Target: a putative T6SS immunity periplasmic lipoprotein from Tatumella.

Target sequence: MKIYLLAALALLTGCCGRSGNVPETRQAVTVLQGNGPCITYAASPGDILLSAEFIRESGKGDNFYKSLISSRPVIKKGECLPVFGFHFEPAEQYNAYYLISNLNHPRKLILKSVFTLPGDHFGPAGVGP

Starting minibinder sequence: QPRYSFFQLFQLFMRNGGFDEEVFGANLSPEQQKDFLQLALETFPPEQARRARELYERRKAKQ

Predicted complex (target, then binder):
């Protein structure tokens, strides 16, 4: 009887429904430049920027959020990620998030950088407390 | 005051497949809610993108 072959095929084809592939979070490198942070990562060819967010760890002040869905700037390896003229307070710790997609591959990436600009305090970017 | 930032919610949604519309509305401005949906449609797997659309529509209906 051929019913068992049909049942076996149905079982094989019935294997679906998963949580899906989520973008991984990767730490970016931040170095200081004269008037602000330079946030970089190992960009792949075709990487584009979809959005950015800056959050002060103290919770004081407003979060900065920028959508780039319409412009989708291409990010080149070694290029500092844009900070959009945002004023980072010296001696305050920030989290920066960037959502990265790719024009050629179904790769999504969330970059995270933790940094503090110089004041009297501390500590290089990418090293969290 | 919001308890979660945009990217914290974005990552939470991706990992858990959803959250309450009250969390969505309490933490994101209406403009950020539109961006969340648009980015989810581009970024999430199809099932989670559909759930993000449903969340957005439920929240929009309450405005």
């Amino acid at each position: 009887m051929k019913i068992y072959l049909l049942a076996a095929l149905a079982l094989l084809t019935g294997c679906c429904g998963r949580s899906g592939n989520v973008p991984e979070t990767r730490q970016a490198v931040t170095v200081l430049q004269g008037n602000g942070p330079c946030i970089t990562y190992a960009a792949s060819p075709g990487d584009i920027l979809l959005s950015a967010e800056f959050i002060r760890e103290s919770g004081k002040g407003d979060n900065f959020y920028k959508s780039l869905i319409s412009s989708r700037p291409v990010i080149k390896k070694g290029e500092c990620l844009p900070v959009f003229g945002f004023h980072f307070e010296p001696a305050e710790q920030y989290n920066a998030y960037y959502l990265i997609s790719n024009l050629n591959h179904p790769r999504k990436l969330i970059l995270k950088s933790v940094f503090t600009l110089p004041g009297d305090h501390f500590g290089p970017a990418g090293v969290g407390p | 005051q919001p308890r979660y930032s945009f990217f914290q919610l974005f990552q939470l949604f991706m990992r858990n497949g959803g959250f309450d519309e009250e969390v969505f509305g309490a933490n994101l401005s209406p403009e950020q809610q539109k961006d969340f949906l648009q980015l989810a449609l581009e970024t999430f797997p199809p099932e989670q993108a559909r759930r993000a659309r449903e969340l957005y529509e439920r929240r929009k209906a309450k405005q």

All structures, and all verdicts on whether a mutation strengthened, weakened or maintained binding, came from computation rather than measurement.

## Variant 1: positions 14 and 39

Together, p.Met14Val and p.Leu39Arg were predicted to diminish binding greatly, and the starting sequence remained the working design. Met14, in binder helix 1, had rested against target Val22 and Pro23, and Leu39, in helix 3, against target Leu50, Ile69 and Leu99. The variant could not be placed reliably on the target. A charge in that hydrophobic patch was a plausible cause, although the shorter valine may have contributed.

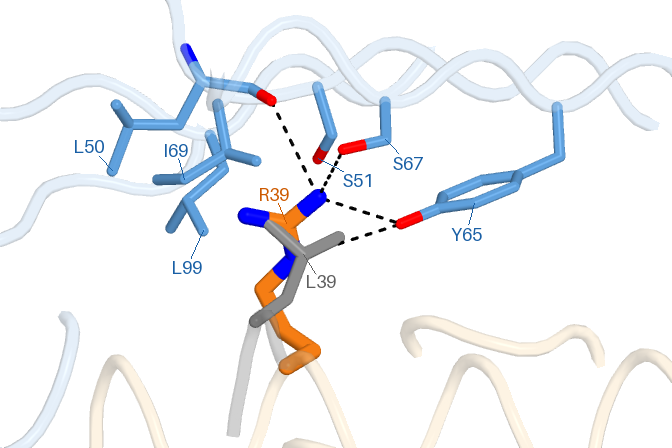
Binder p.Leu39Arg near target Leu50, Ile69 and Leu99, with the old side chain gray, the new one orange and target residues blue. Each close-up shows one of several predicted models, with close polar atoms joined by dashes; the discussion ignores those that don't recur across predictions.

## Variant 2: position 43

With p.Thr43Ser, predicted affinity was higher, and the mutation was carried forward. Serine kept the hydroxyl at this helix 3 position but lacked threonine's methyl group. Both residues touched target Lys108, so the contacts did not explain the gain.

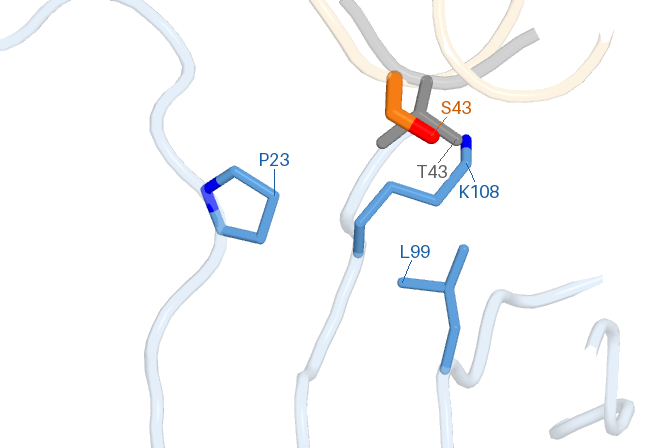
Binder p.Thr43Ser with target Pro23, Leu99 and Lys108.

## Variant 3: positions 35 and 39

The pair p.Asp35Val and p.Leu39Phe scored far below the working design and was dropped. Binder Asp35, in helix 3, had hydrogen-bonded to target Tyr65 and Ser67, which a valine side chain cannot do. Phenylalanine may also have crowded Leu39's hydrophobic site. No dependable binding mode emerged, and the two effects could not be separated.

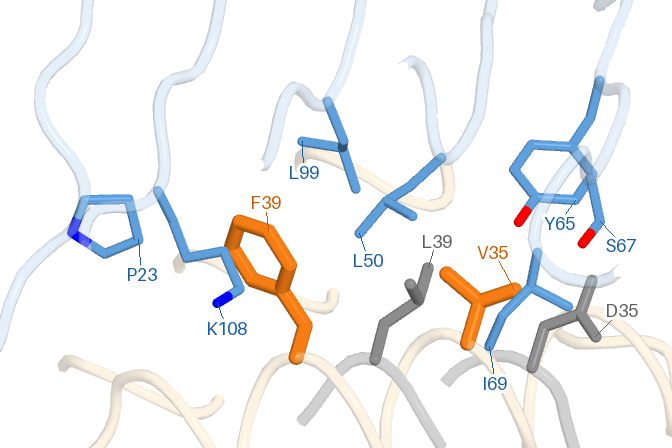
Binder p.Asp35Val and p.Leu39Phe with target Tyr65, Ser67, Ile69 and Leu99.

## Variant 4: positions 5 and 8

Combining p.Ser5Gly and p.Gln8Glu was predicted to boost binding, and both entered the working design. In the binder's opening loop, Ser5 had hydrogen-bonded to target Glu53 and touched Ile55; glycine only grazed them. Glu8, in helix 1, brushed target Tyr97, whereas glutamine had lacked a steady partner.

The binder shifted, bringing its Leu39 against target Lys108, while its Phe7, Phe10 and Met14 lost contact with target Ala52, Leu99 and Pro23, respectively. The benefit may have come from this repositioning, but neither mutation could be credited alone.

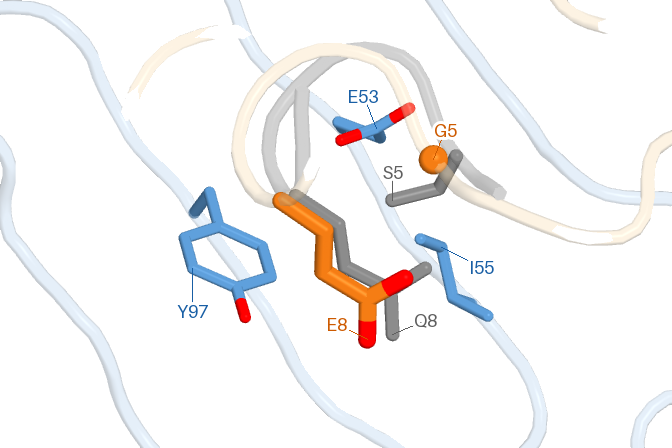
Binder p.Ser5Gly and p.Gln8Glu with target Glu53, Ile55 and Tyr97.

## Variant 5: positions 6 and 32

Predicted affinity was lower with p.Phe6Trp and p.Gln32Leu, so neither was kept. Both binder positions still lay against target Tyr65, and residue 6 retained its backbone hydrogen bond to target Glu53. Binder Phe7 even gained contact with target Tyr98, leaving no evident cause for the decline.

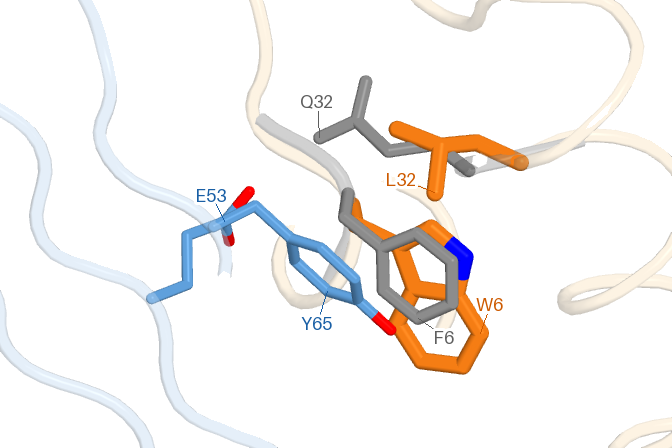
Binder p.Phe6Trp and p.Gln32Leu with target Glu53 and Tyr65.

## Variant 6: position 10

The p.Phe10Tyr variant scored about level with the working design and was not adopted. Tyrosine preserved this helix 1 residue's contact with target Pro23 and also reached Ile110. The site apparently had room for a hydroxyl without profiting from it.

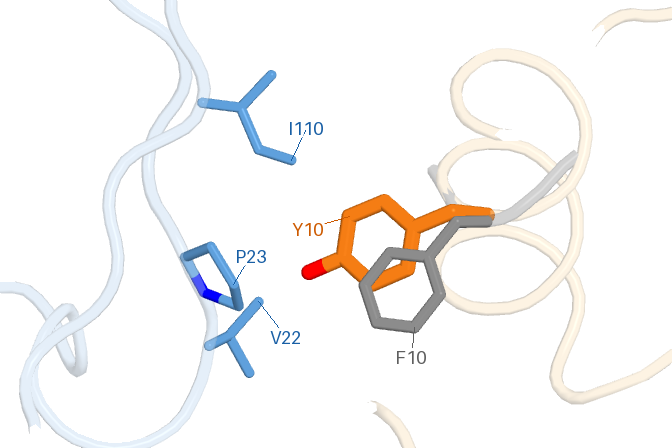
Binder p.Phe10Tyr with target Val22, Pro23 and Ile110.

## Variant 7: position 43

Introducing p.Ser43His lowered predicted affinity, and serine stayed. In the working design, Ser43 now sat against target Pro23; histidine met target Leu50 and Lys108 instead. The binder moved, adding contacts around its Phe7 but separating its Leu39 from target Lys108. That rearrangement may have cost more than it returned.

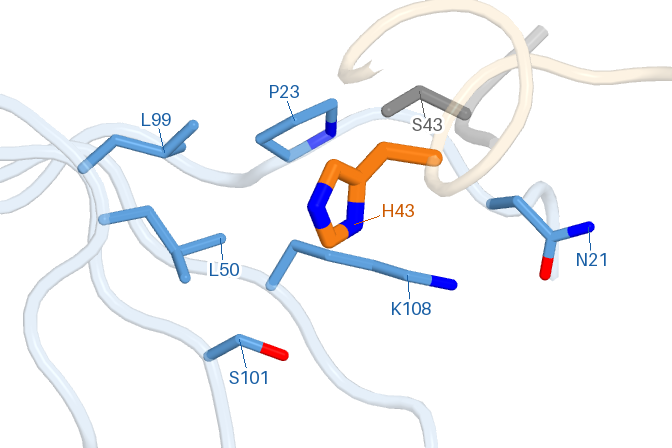
Binder p.Ser43His with target Pro23, Leu50 and Lys108.

## Variant 8: positions 15 and 32

A variant carrying p.Arg15Met and p.Gln32Tyr scored below the working design and was set aside. Binder residue 15, in helix 1, had no lasting target contact in either form, and Tyr32 touched target Tyr65 as glutamine had. The contacts did not account for the loss. Both replacements of Gln32 had now accompanied a decline, though neither was tested alone.

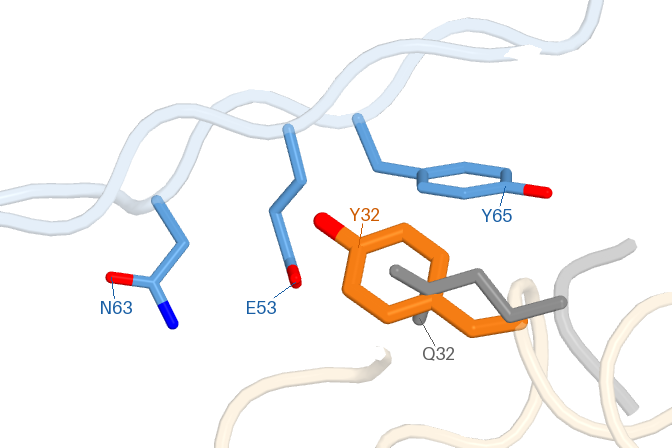
Binder p.Gln32Tyr with target Glu53, Asn63 and Tyr65.

## Variant 9: positions 7 and 31

Jointly, p.Phe7Leu and p.Glu31Thr were predicted to diminish binding and were discarded. Binder Leu7 kept the backbone hydrogen bond to target Glu53 and the contacts with Tyr97, Leu99 and Ile110, but no longer nestled against Glu53. Thr31, in helix 3, lost glutamate's faint contact with target Ser67. Binder Leu39 also traded target Lys108 for Ile69. Leucine may have filled the site less well than an aromatic ring, although its effect was not isolated.

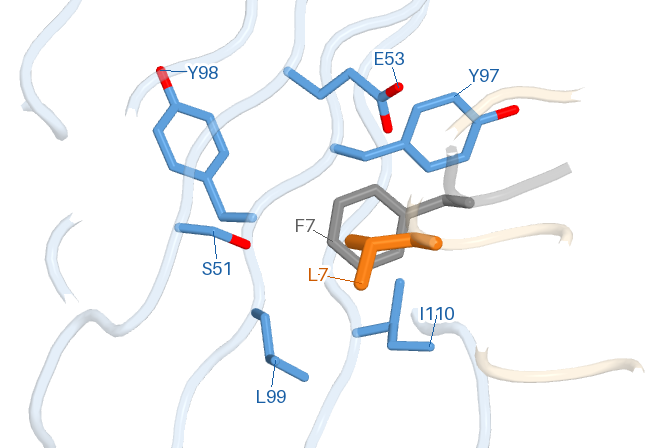
Binder p.Phe7Leu with target Glu53, Tyr97, Leu99 and Ile110.

## Variant 10: position 31

With p.Glu31Gln, predicted affinity was essentially unchanged, and glutamate was retained. Glutamine lay more fully against target Ser67, but neither that contact nor the lost charge seemed to matter much.

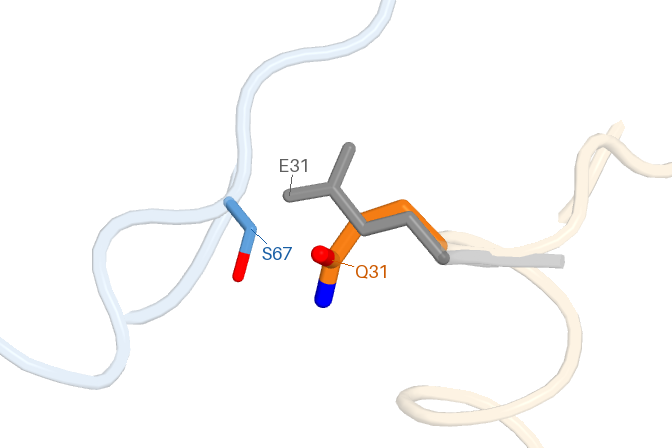
Binder p.Glu31Gln beside target Ser67.

## Variant 11: position 7

On its own, p.Phe7Ile scored below the working design, which kept Phe7. Isoleucine maintained the ring's partners and the backbone hydrogen bond, and added target Ala52 and Tyr98. However, the binder shifted and its Leu39 left target Lys108. Alongside the leucine variant, this suggested that a flat ring suited the site better than a branched aliphatic chain, even one with more neighbours.

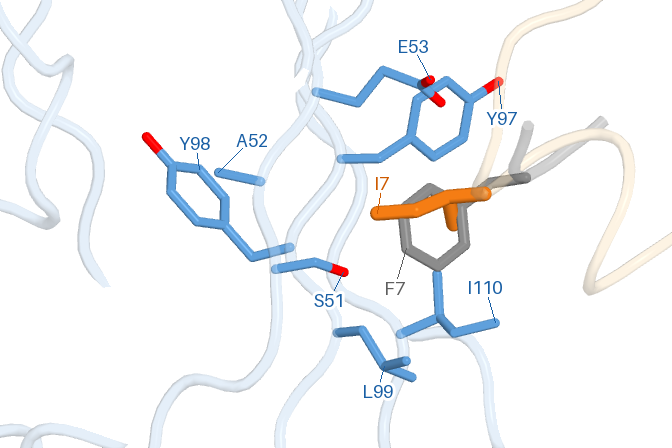
Binder p.Phe7Ile with target Ala52, Glu53, Tyr97, Tyr98, Leu99 and Ile110.

## Variant 12: position 38

The mutation p.Gln38Leu was predicted to leave binding about the same and was not kept. Binder Gln38, in helix 3, had touched target Ile69, while leucine found no consistent partner. That contact therefore appeared dispensable.

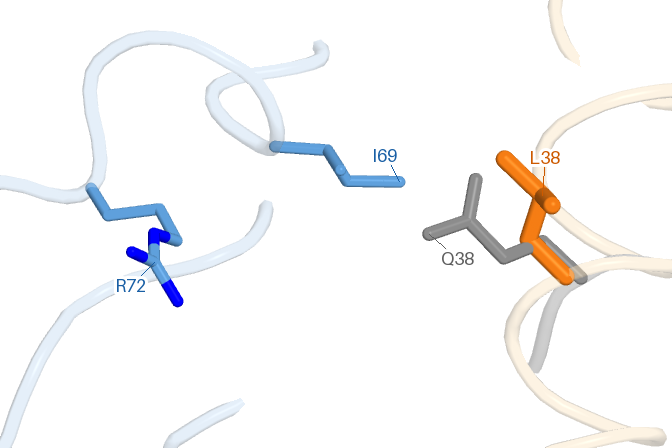
Binder p.Gln38Leu with target Ile69 and Arg72.

## Variant 13: position 43

For p.Ser43Gln, predicted affinity was lower, and the working design stood. Glutamine exchanged serine's contact with target Pro23 for one with Lys108. As with histidine, the binder shifted and its Leu39 lost target Lys108, suggesting a similarly unfavorable rearrangement.

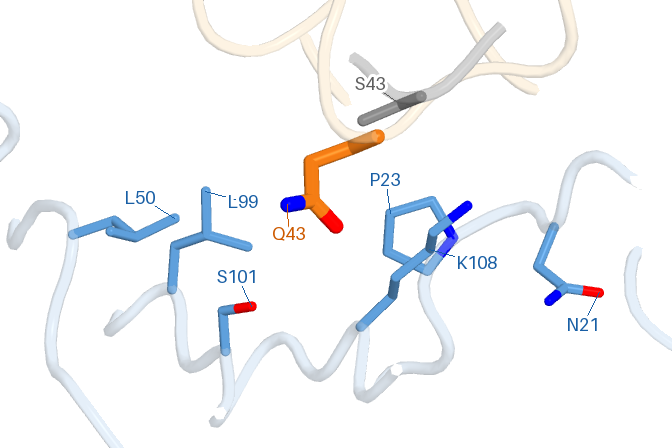
Binder p.Ser43Gln with target Pro23, Leu99 and Lys108.

## Variant 14: position 1

Making p.Gln1Ala had little effect on predicted affinity, and glutamine remained. The binder's first residue had only skimmed target Gly61, so alanine, which made no steady contact, probably gave up little.

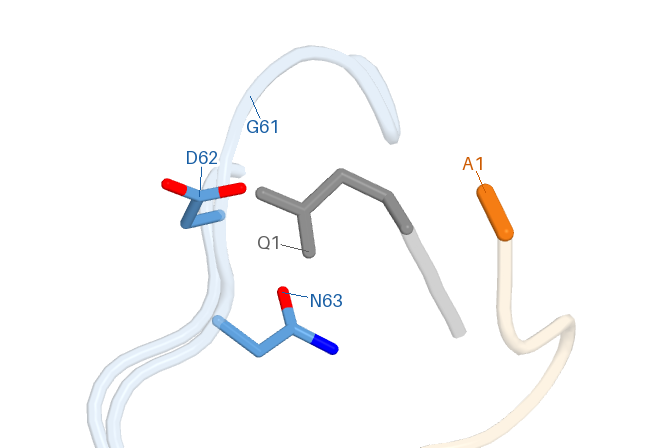
Binder p.Gln1Ala with target Gly61, Asp62 and Asn63.

## Variant 15: positions 42 and 43

Paired, p.Glu42Asp and p.Ser43Phe scored on a par with the working design and were not carried forward. Binder Glu42's salt bridge to target Lys108 gave way to a backbone hydrogen bond. Phe43 spread across target Pro23, Leu50, Leu99 and Lys108, while binder Leu39 lost Lys108. New hydrophobic contacts may have offset these losses; bulk alone evidently did not disqualify a residue at position 43.

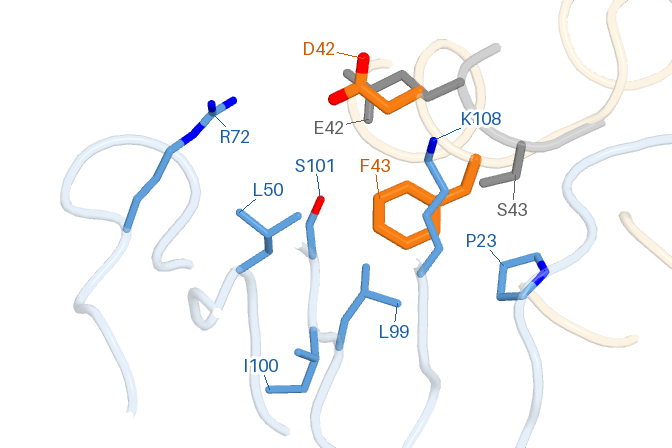
Binder p.Glu42Asp and p.Ser43Phe with target Pro23, Leu50, Leu99 and Lys108.

## Variant 16: position 43

Predicted affinity held roughly steady with p.Ser43Asp, so serine was again retained. Aspartate gave up target Pro23 and formed a salt bridge with Lys108. Binder Glu42 already paired with that lysine, which may have limited the value of a second acid.

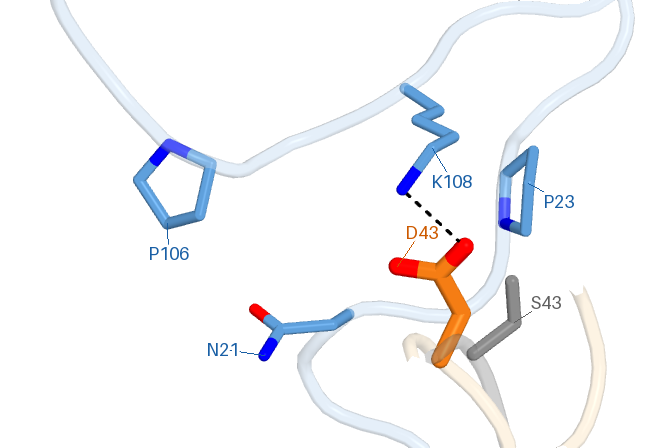
Binder p.Ser43Asp with target Pro23 and Lys108.

## Variant 17: position 11

The p.Gln11Phe mutation was predicted to boost binding and joined the working design. In helix 1, Gln11 had been hydrogen-bonded to target Thr25; phenylalanine instead leaned against target Ile110, which binder Phe7 also touched. Covering this hydrophobic strand residue probably repaid the loss of the polar bond.

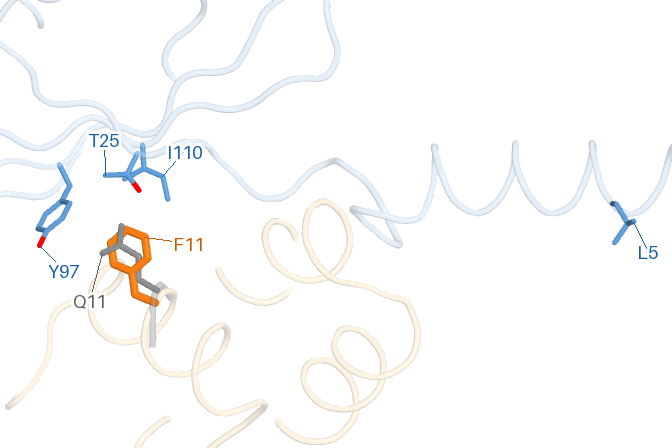
Binder p.Gln11Phe with target Thr25, Tyr97 and Ile110.

## Variant 18: positions 46 and 52

With p.Pro46Glu and p.Ala52Met, both in binder helix 4, predicted affinity was comparable, and neither was adopted. Unlike proline, Glu46 contacted target Arg18 and formed a hydrogen bond between the two backbones, without evident benefit. Binder residue 52 had no stable target contact before or after.

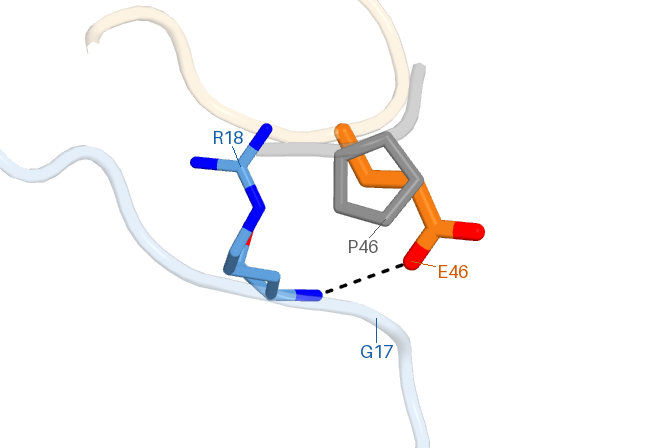
Binder p.Pro46Glu with target Gly17 and Arg18.

## Final design and interface requirements

The best design carried p.Ser5Gly, p.Gln8Glu, p.Gln11Phe and p.Thr43Ser. It scored far above the starting design, and its interface was modelled with confidence.

Final sequence: QPRYGFFELFFLFMRNGGFDEEVFGANLSPEQQKDFLQLALESFPPEQARRARELYERRKAKQ

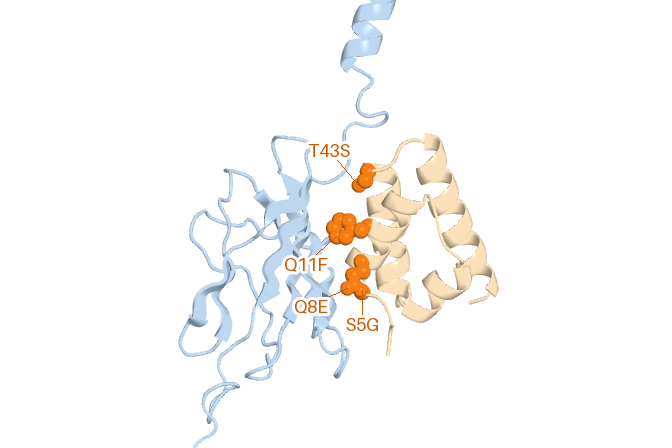
The final complex, with the target pale blue, the binder pale orange and side chains that differ from the start as orange spheres.

The predictions favored an aromatic face on binder helix 1. Phe7 covered target Tyr97, Leu99 and Ile110, Phe11 added to the coverage of Ile110, and position 10 accepted phenylalanine or tyrosine beside target Pro23. The backbones of binder Phe6 and Phe7 hydrogen-bonded to target Glu53, and Met14 lay against target Val22. Gly5 and Glu8 were favored as a pair.

On helix 3, the favored arrangement placed hydrogen-bonding Asp35 at target Tyr65 and Ser67, Gln32 beside Tyr65, Leu39 against Leu99 and Lys108, and acidic Glu42 opposite Lys108. Serine was preferred at position 43, although aspartate, or phenylalanine together with Asp42, did about as well. Binder positions 1, 31, 38, 46 and 52 each tolerated a change.

The predictions argued against branched aliphatic residues at position 7 and histidine or glutamine at 43. Variants replacing Gln32 fared worse, and those replacing Leu39 along with Met14 or Asp35 fared far worse, although individual contributions were unresolved. Added contacts alone were a poor guide to predicted affinity.